Researcher: The target is Csm2, a CRISPR system protein from Mycobacterium tuberculosis: MSVIQDDYVKQAEVIRGLPKKKNGFELTTTQLRVLLSLTAQLFDEAQQSANPTLPRQLKEKVQYLRVRFVYQSGREDAVKTFVRNAKLLEALEGIGDSRDGLLRFCRYMEALAAYKKYLDPKDK

The starting binder is a nanobody: EVQLVESGGGVVQPGGSLRLSCAASGFTSGIYIMYWYRQAAGIERELIARIFFDGKTDYVDSVKGRFTISRDNSENTMYLQMNSLRAEDTGLYYCAKANISLARVDFSIIWGQGTLVTVSS

Folding the sequences together gives this model.
Amino acid sequence: MSVIQDDYVKQAEVIRGLPKKKNGFELTTTQLRVLLSLTAQLFDEAQQSANPTLPRQLKEKVQYLRVRFVYQSGREDAVKTFVRNAKLLEALEGIGDSRDGLLRFCRYMEALAAYKKYLDPKDK
Amino acid sequence: EVQLVESGGGVVQPGGSLRLSCAASGFTSGIYIMYWYRQAAGIERELIARIFFDGKTDYVDSVKGRFTISRDNSENTMYLQMNSLRAEDTGLYYCAKANISLARVDFSIIWGQGTLVTVSS
């Protein structure tokens, strides 16, 4: 069903392997925040839905979210490496029409952001 | 929204122990990181211990084996158990917290006001 494992917090440890510079990671909190903001827009809609199958409109937004992740990957090498190593495009495609799948993707994104902050607490 | 209050500091002899507490108002389930920092006179704050919401912990070498960070999620309190204290451990001890949430997309660290630990030699 989904690329994202049940223990998505452990899966989010892929952050440790991202490229580093002297004082932290090449991936910045600002670059990560862009992806999180895009994801957050769908998180609210998914939480408000009672239907285990995503409505067509929300499913289309998930498909467009993948396009937006590809765009950000093309702009920044650090984002490209992050998206690839965390398998985010695969995870987005694996959501299909599953509400629980979309919610799990959102939680995985939170866990990835938390690990980045844990490992690089002063980066803005 | 979130406030942190440290307690448990005091005067202790070398080799002694103290337990610091950090009470976090507004603490809830979710993804967060809690930290202990310390600051000796004339020196910048240094991170000494941290705990991830899944229980993972990390320490600087100078305190490994002597200090233990822990928490009680039901009471929204983090602890620092400090054993085998040395004069060099004297300083102000700060707790800090970062919450990670899609609802806010906020990565800011919130600091407590500090509690003084004096190890008299």

Where does it sit?

Modeller: On a mostly helical surface. Numbering each chain sequentially, without an antibody scheme, the binder's CDR3 loop lays Leu102 against target Leu36, Phe43 and their neighbours. CDR1 and CDR2 gather around target Ala114, Tyr115 and Tyr118, beside a loop bearing Pro121. All structures and outcomes here come from comparing computed predictions, not from measurements.

Researcher: Does Ala103 to Leu, in CDR3, improve the fit to the target?

Modeller: No, predicted binding worsens. Alanine has no stable target contact, and the mutant cannot be placed reliably, so the contacts offer no explanation. The starting sequence remains the working design.

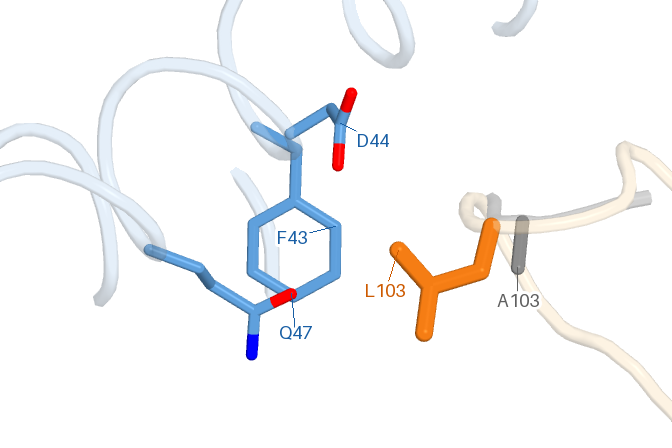
Ala103 to Leu, with the old side chain gray, the new one orange, and target Phe43, Asp44 and Gln47 blue. Throughout, dashed lines are the polar contacts of just the one model drawn; a bond that most other predictions lack is treated as absent in the text.

Researcher: Does Phe52 to Asp, in CDR2, leave predicted binding intact?

Modeller: No, it is expected to impair binding severely. The ring rests against target Ala114, Tyr115 and Tyr118, while the mutant has no dependable pose. Burying a charge in that patch is probably costly. Phe52 stays.

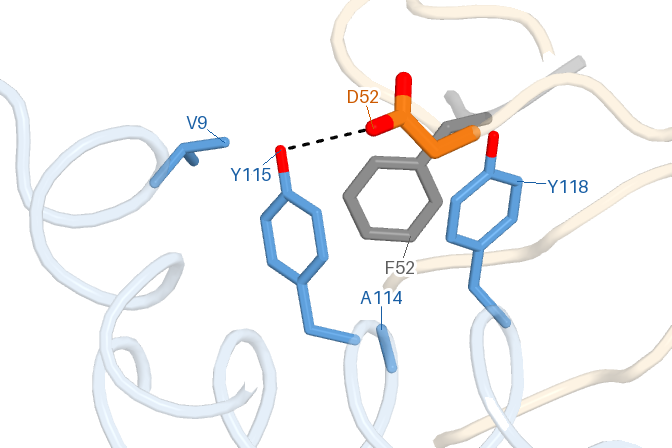
Phe52 to Asp, with target Val9, Ala114, Tyr115 and Tyr118.

Researcher: Would Phe53 to Ile with Lys56 to Tyr, both in CDR2, make a stronger or weaker candidate?

Modeller: Far weaker, the prediction suggests, so neither is kept. Phe53 touches target Val9, while Lys56 forms a salt bridge with target Glu13 and leans on Tyr115. The mutant's placement is uncertain, and neither substitution can be blamed alone.

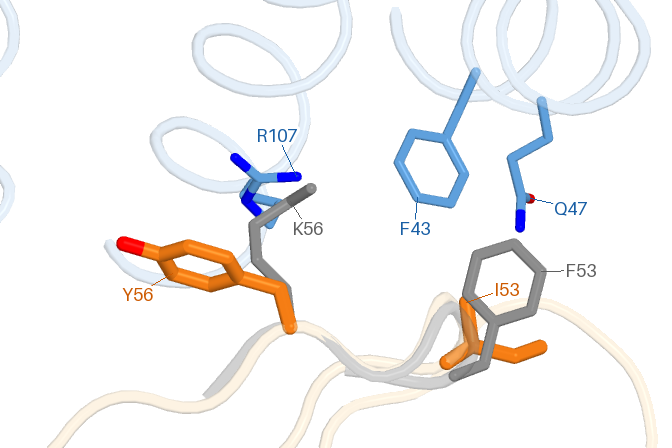
Phe53 to Ile and Lys56 to Tyr, with the old binder overlaid on the new pose near target Phe43, Gln47 and Arg107.

Researcher: Do Ile100 to Phe and Phe107 to Met, in CDR3, improve complementarity?

Modeller: No, predicted binding is about unchanged. Either residue at 100 meets target Ala113, Ala114 and Lys117. Met107 keeps the backbone hydrogen bond to target Lys117, but trades packing against Arg33 and Lys117 for Leu32. These hydrophobic replacements seem tolerated together, but are not carried forward.

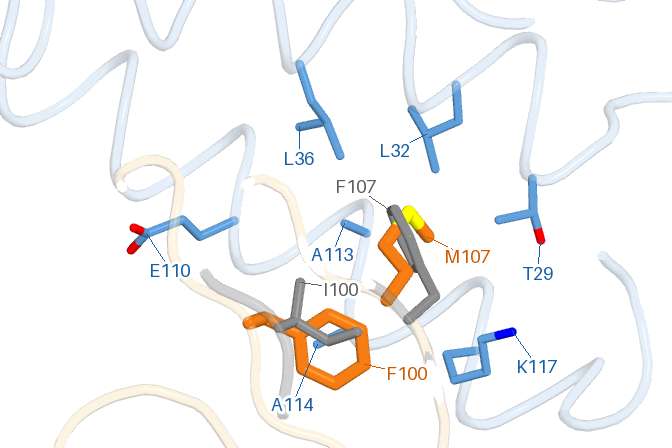
Ile100 to Phe and Phe107 to Met, with target Leu32, Leu36, Ala113, Ala114 and Lys117.

Researcher: Does modelled binding survive Arg50 to Leu, in CDR2?

Modeller: It is predicted to suffer, so Arg50 stays. Arginine lies against target Tyr118 and hydrogen-bonds to its backbone. Leucine's side chain cannot make that bond, which may matter, though the mutant has no trustworthy pose to inspect.

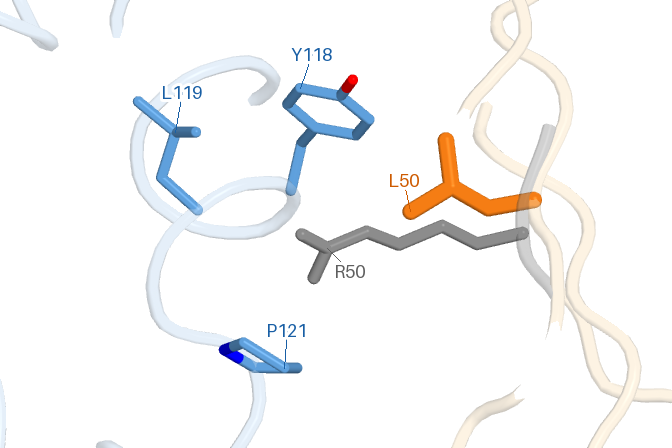
Arg50 to Leu, with target Tyr118, Leu119 and Pro121.

Researcher: Would the Phe52 to Ser mutant be stronger or weaker?

Modeller: Weaker, by prediction. Serine still touches target Tyr118 but loses Ala114 and Tyr115, although binder Phe53 picks up Ala114. Since aspartate also fares poorly, this position probably needs a large nonpolar surface. Phe52 is retained.

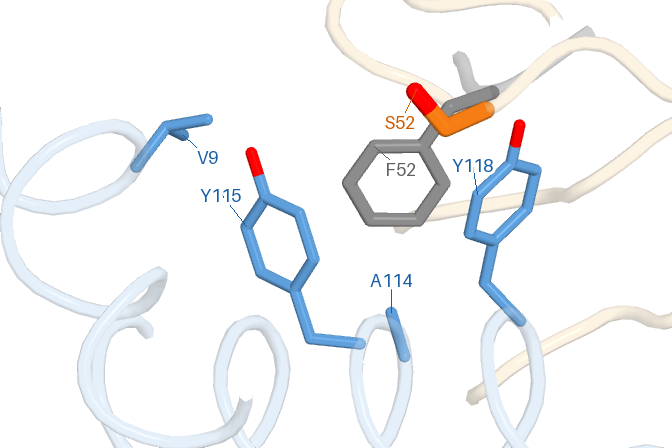
Phe52 to Ser, with target Val9, Ala114, Tyr115 and Tyr118.

Researcher: Does Arg50 to Trp improve the fit?

Modeller: Yes, predicted binding improves greatly. Tryptophan preserves both the packing and the hydrogen bond with target Tyr118, and also reaches Pro121. Its indole offers a hydrogen-bond donor on a broad ring, which plausibly suits both residues. Binder Leu47 also gains contact with Pro121 as Tyr35 loses it, and binder Thr57 adds a backbone hydrogen bond to Tyr118. Trp50 enters the working design.

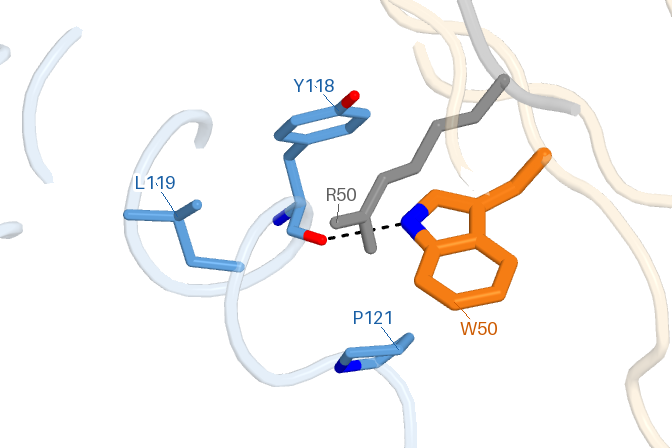
Arg50 to Trp, with target Tyr118, Leu119 and Pro121.

Researcher: Does Ala98 to Gln, in CDR3, leave predicted binding intact?

Modeller: Yes, with a slight computed improvement. Alanine has no steady contact in the working design, whereas the longer glutamine just grazes target Lys117. That is thin evidence for a mechanism, but Gln98 is kept.

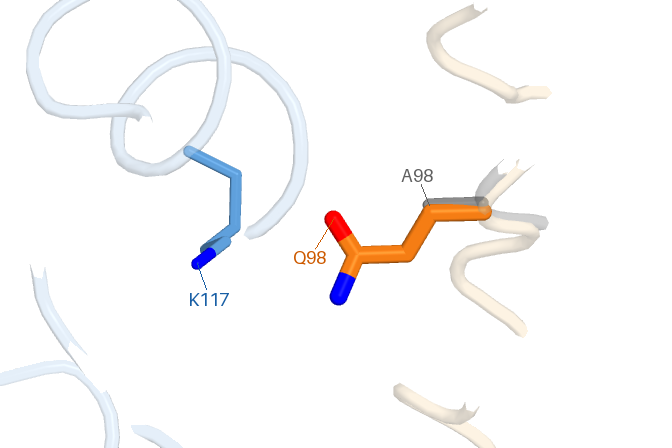
Ala98 to Gln, with target Lys117.

Researcher: Would Gln98 to Trp give a stronger or weaker candidate?

Modeller: Neither; it is predicted to be about equivalent. Tryptophan lies against target Ala114 and Lys117, but binder Ile31 loses Ala114 and binder Ile100 loses Ala113. Gains and losses may cancel. Gln98 stays.

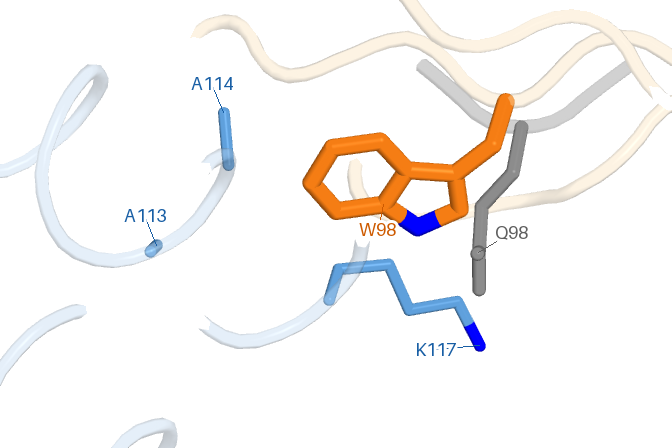
Gln98 to Trp, with target Ala113, Ala114 and Lys117.

Researcher: Does Val105 to Gln, in CDR3, improve complementarity?

Modeller: No, modelled binding hardly changes. Valine touches target Leu36 and Ser37, while glutamine meets Ala40 further along the helix, apparently an even exchange. The working design keeps valine.

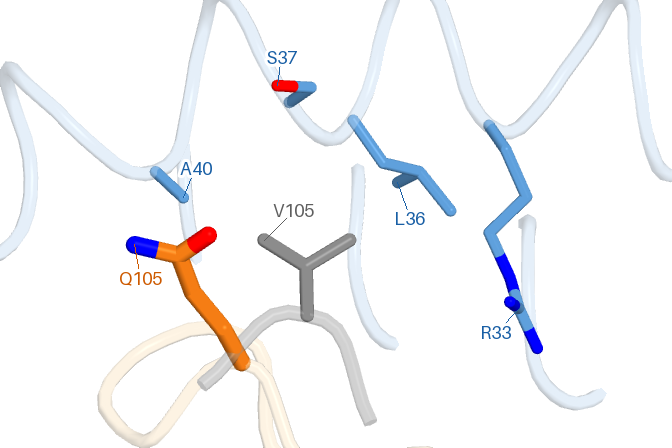
Val105 to Gln, with target Arg33, Leu36, Ser37 and Ala40.

Researcher: Is predicted binding preserved with Trp50 to Lys?

Modeller: No, it is expected to weaken. Lysine retains the packing against target Tyr118 and the bond to its backbone, but misses Pro121. The hydrogen bond alone therefore seems insufficient to match tryptophan, which stays.

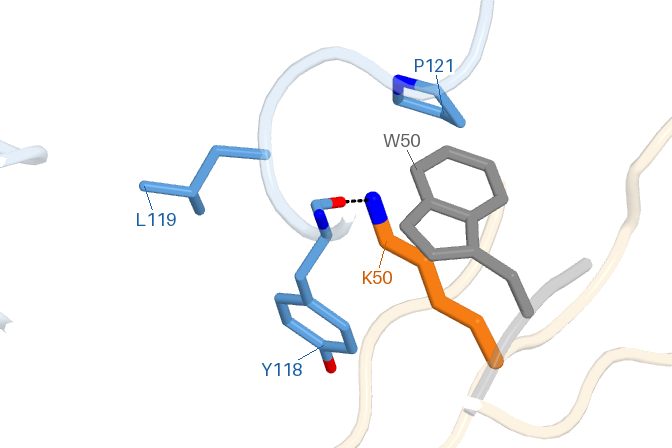
Trp50 to Lys, with target Tyr118, Leu119 and Pro121.

Researcher: Would Ile31 to Phe in CDR1, with Arg104 to Ser in CDR3, be stronger or weaker?

Modeller: Stronger, the prediction indicates, and both join the working design. Phe31 keeps isoleucine's contacts with target Glu110, Ala111 and Ala114 and extends to Val9. Neither residue at 104 holds a target contact. The ring's reach is a plausible cause, but the two effects are not separated.

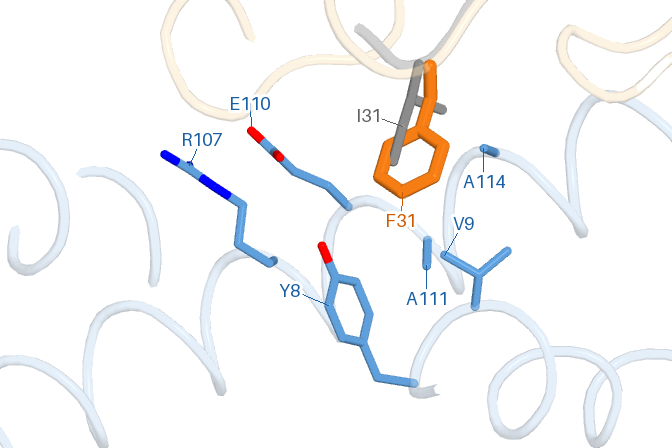
Ile31 to Phe, with target Val9, Glu110, Ala111 and Ala114.

Researcher: Does Ser101 to Asn, in CDR3, improve the fit?

Modeller: No, computed binding is much the same. Both small polar side chains only brush target Glu110, so little seems to depend on the choice. Ser101 remains.

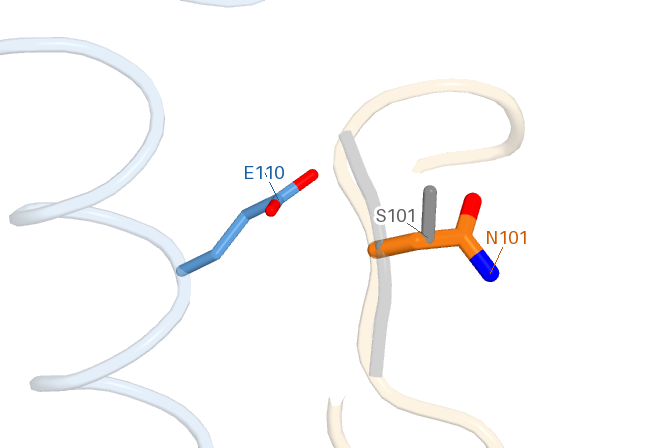
Ser101 to Asn, with target Glu110.

Researcher: Do Trp50 to Arg and Lys56 to Gly together leave predicted binding intact?

Modeller: Yes, it is essentially untouched in the prediction. Here arginine, like tryptophan, bonds to the backbone of target Tyr118 and contacts both Tyr118 and Pro121. Glycine gives up the salt bridge to target Glu13 and the hydrogen bond to Tyr115. Meanwhile binder Phe31 gains target Tyr8, and binder Phe53 gains Ala114 and Tyr115. That repacking may compensate, suggesting that tryptophan's advantage depends on its surroundings. Neither substitution is kept.

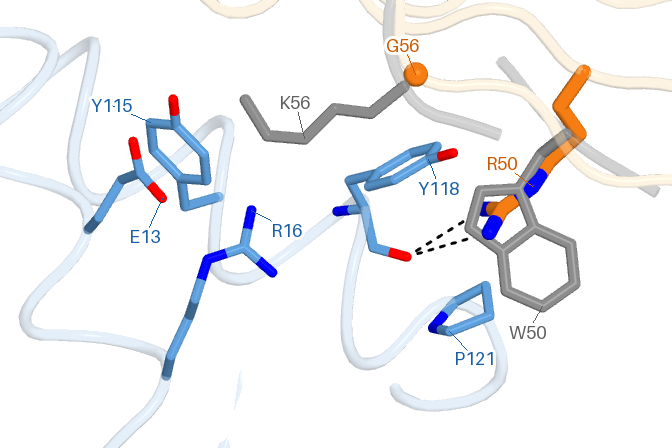
Trp50 to Arg and Lys56 to Gly, with target Glu13, Arg16, Tyr115, Tyr118 and Pro121.

Researcher: Which design is best overall?

Modeller: The one carrying Ile31 to Phe, Arg50 to Trp, Ala98 to Gln and Arg104 to Ser: EVQLVESGGGVVQPGGSLRLSCAASGFTSGFYIMYWYRQAAGIERELIAWIFFDGKTDYVDSVKGRFTISRDNSENTMYLQMNSLRAEDTGLYYCAKQNISLASVDFSIIWGQGTLVTVSS

It is predicted to bind far better than the start, with a confidently modelled interface.

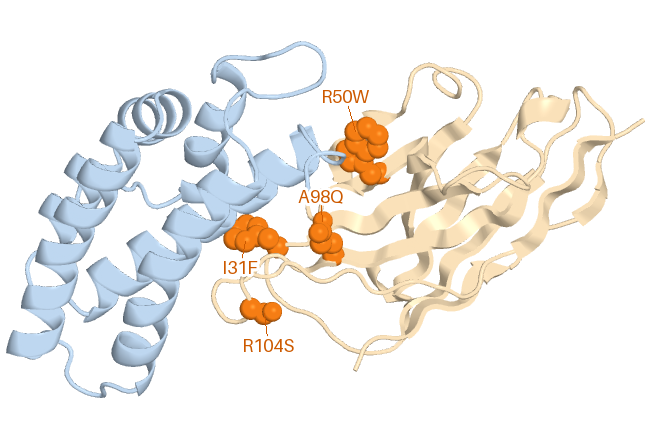
The final complex, with the target pale blue, the binder pale orange, and side chains that differ from the start as orange spheres.

Researcher: What does this target want from a binder?

Modeller: The predictions favor aromatic coverage of target Ala114, Tyr115, Tyr118 and Pro121. On the binder, that means phenylalanine at 52 and, at 50, a side chain that both donates a hydrogen bond to the target backbone and reaches the proline, as tryptophan does. Phe31 is favored in company with Ser104, and Gln98 helps slightly.

Hydrophobic Ile100, Leu102 and Phe107 hold CDR3 against the helices in the model, though Leu102 is never varied. Binder Lys56 pairs with target Glu13 but is dispensable in at least one combination. Extra bulk at 98 and the polar swaps at 101 and 105 bring no clear gain. The predictions argue against aspartate or serine at 52, leucine or lysine at 50, leucine at 103, and Ile53 combined with Tyr56.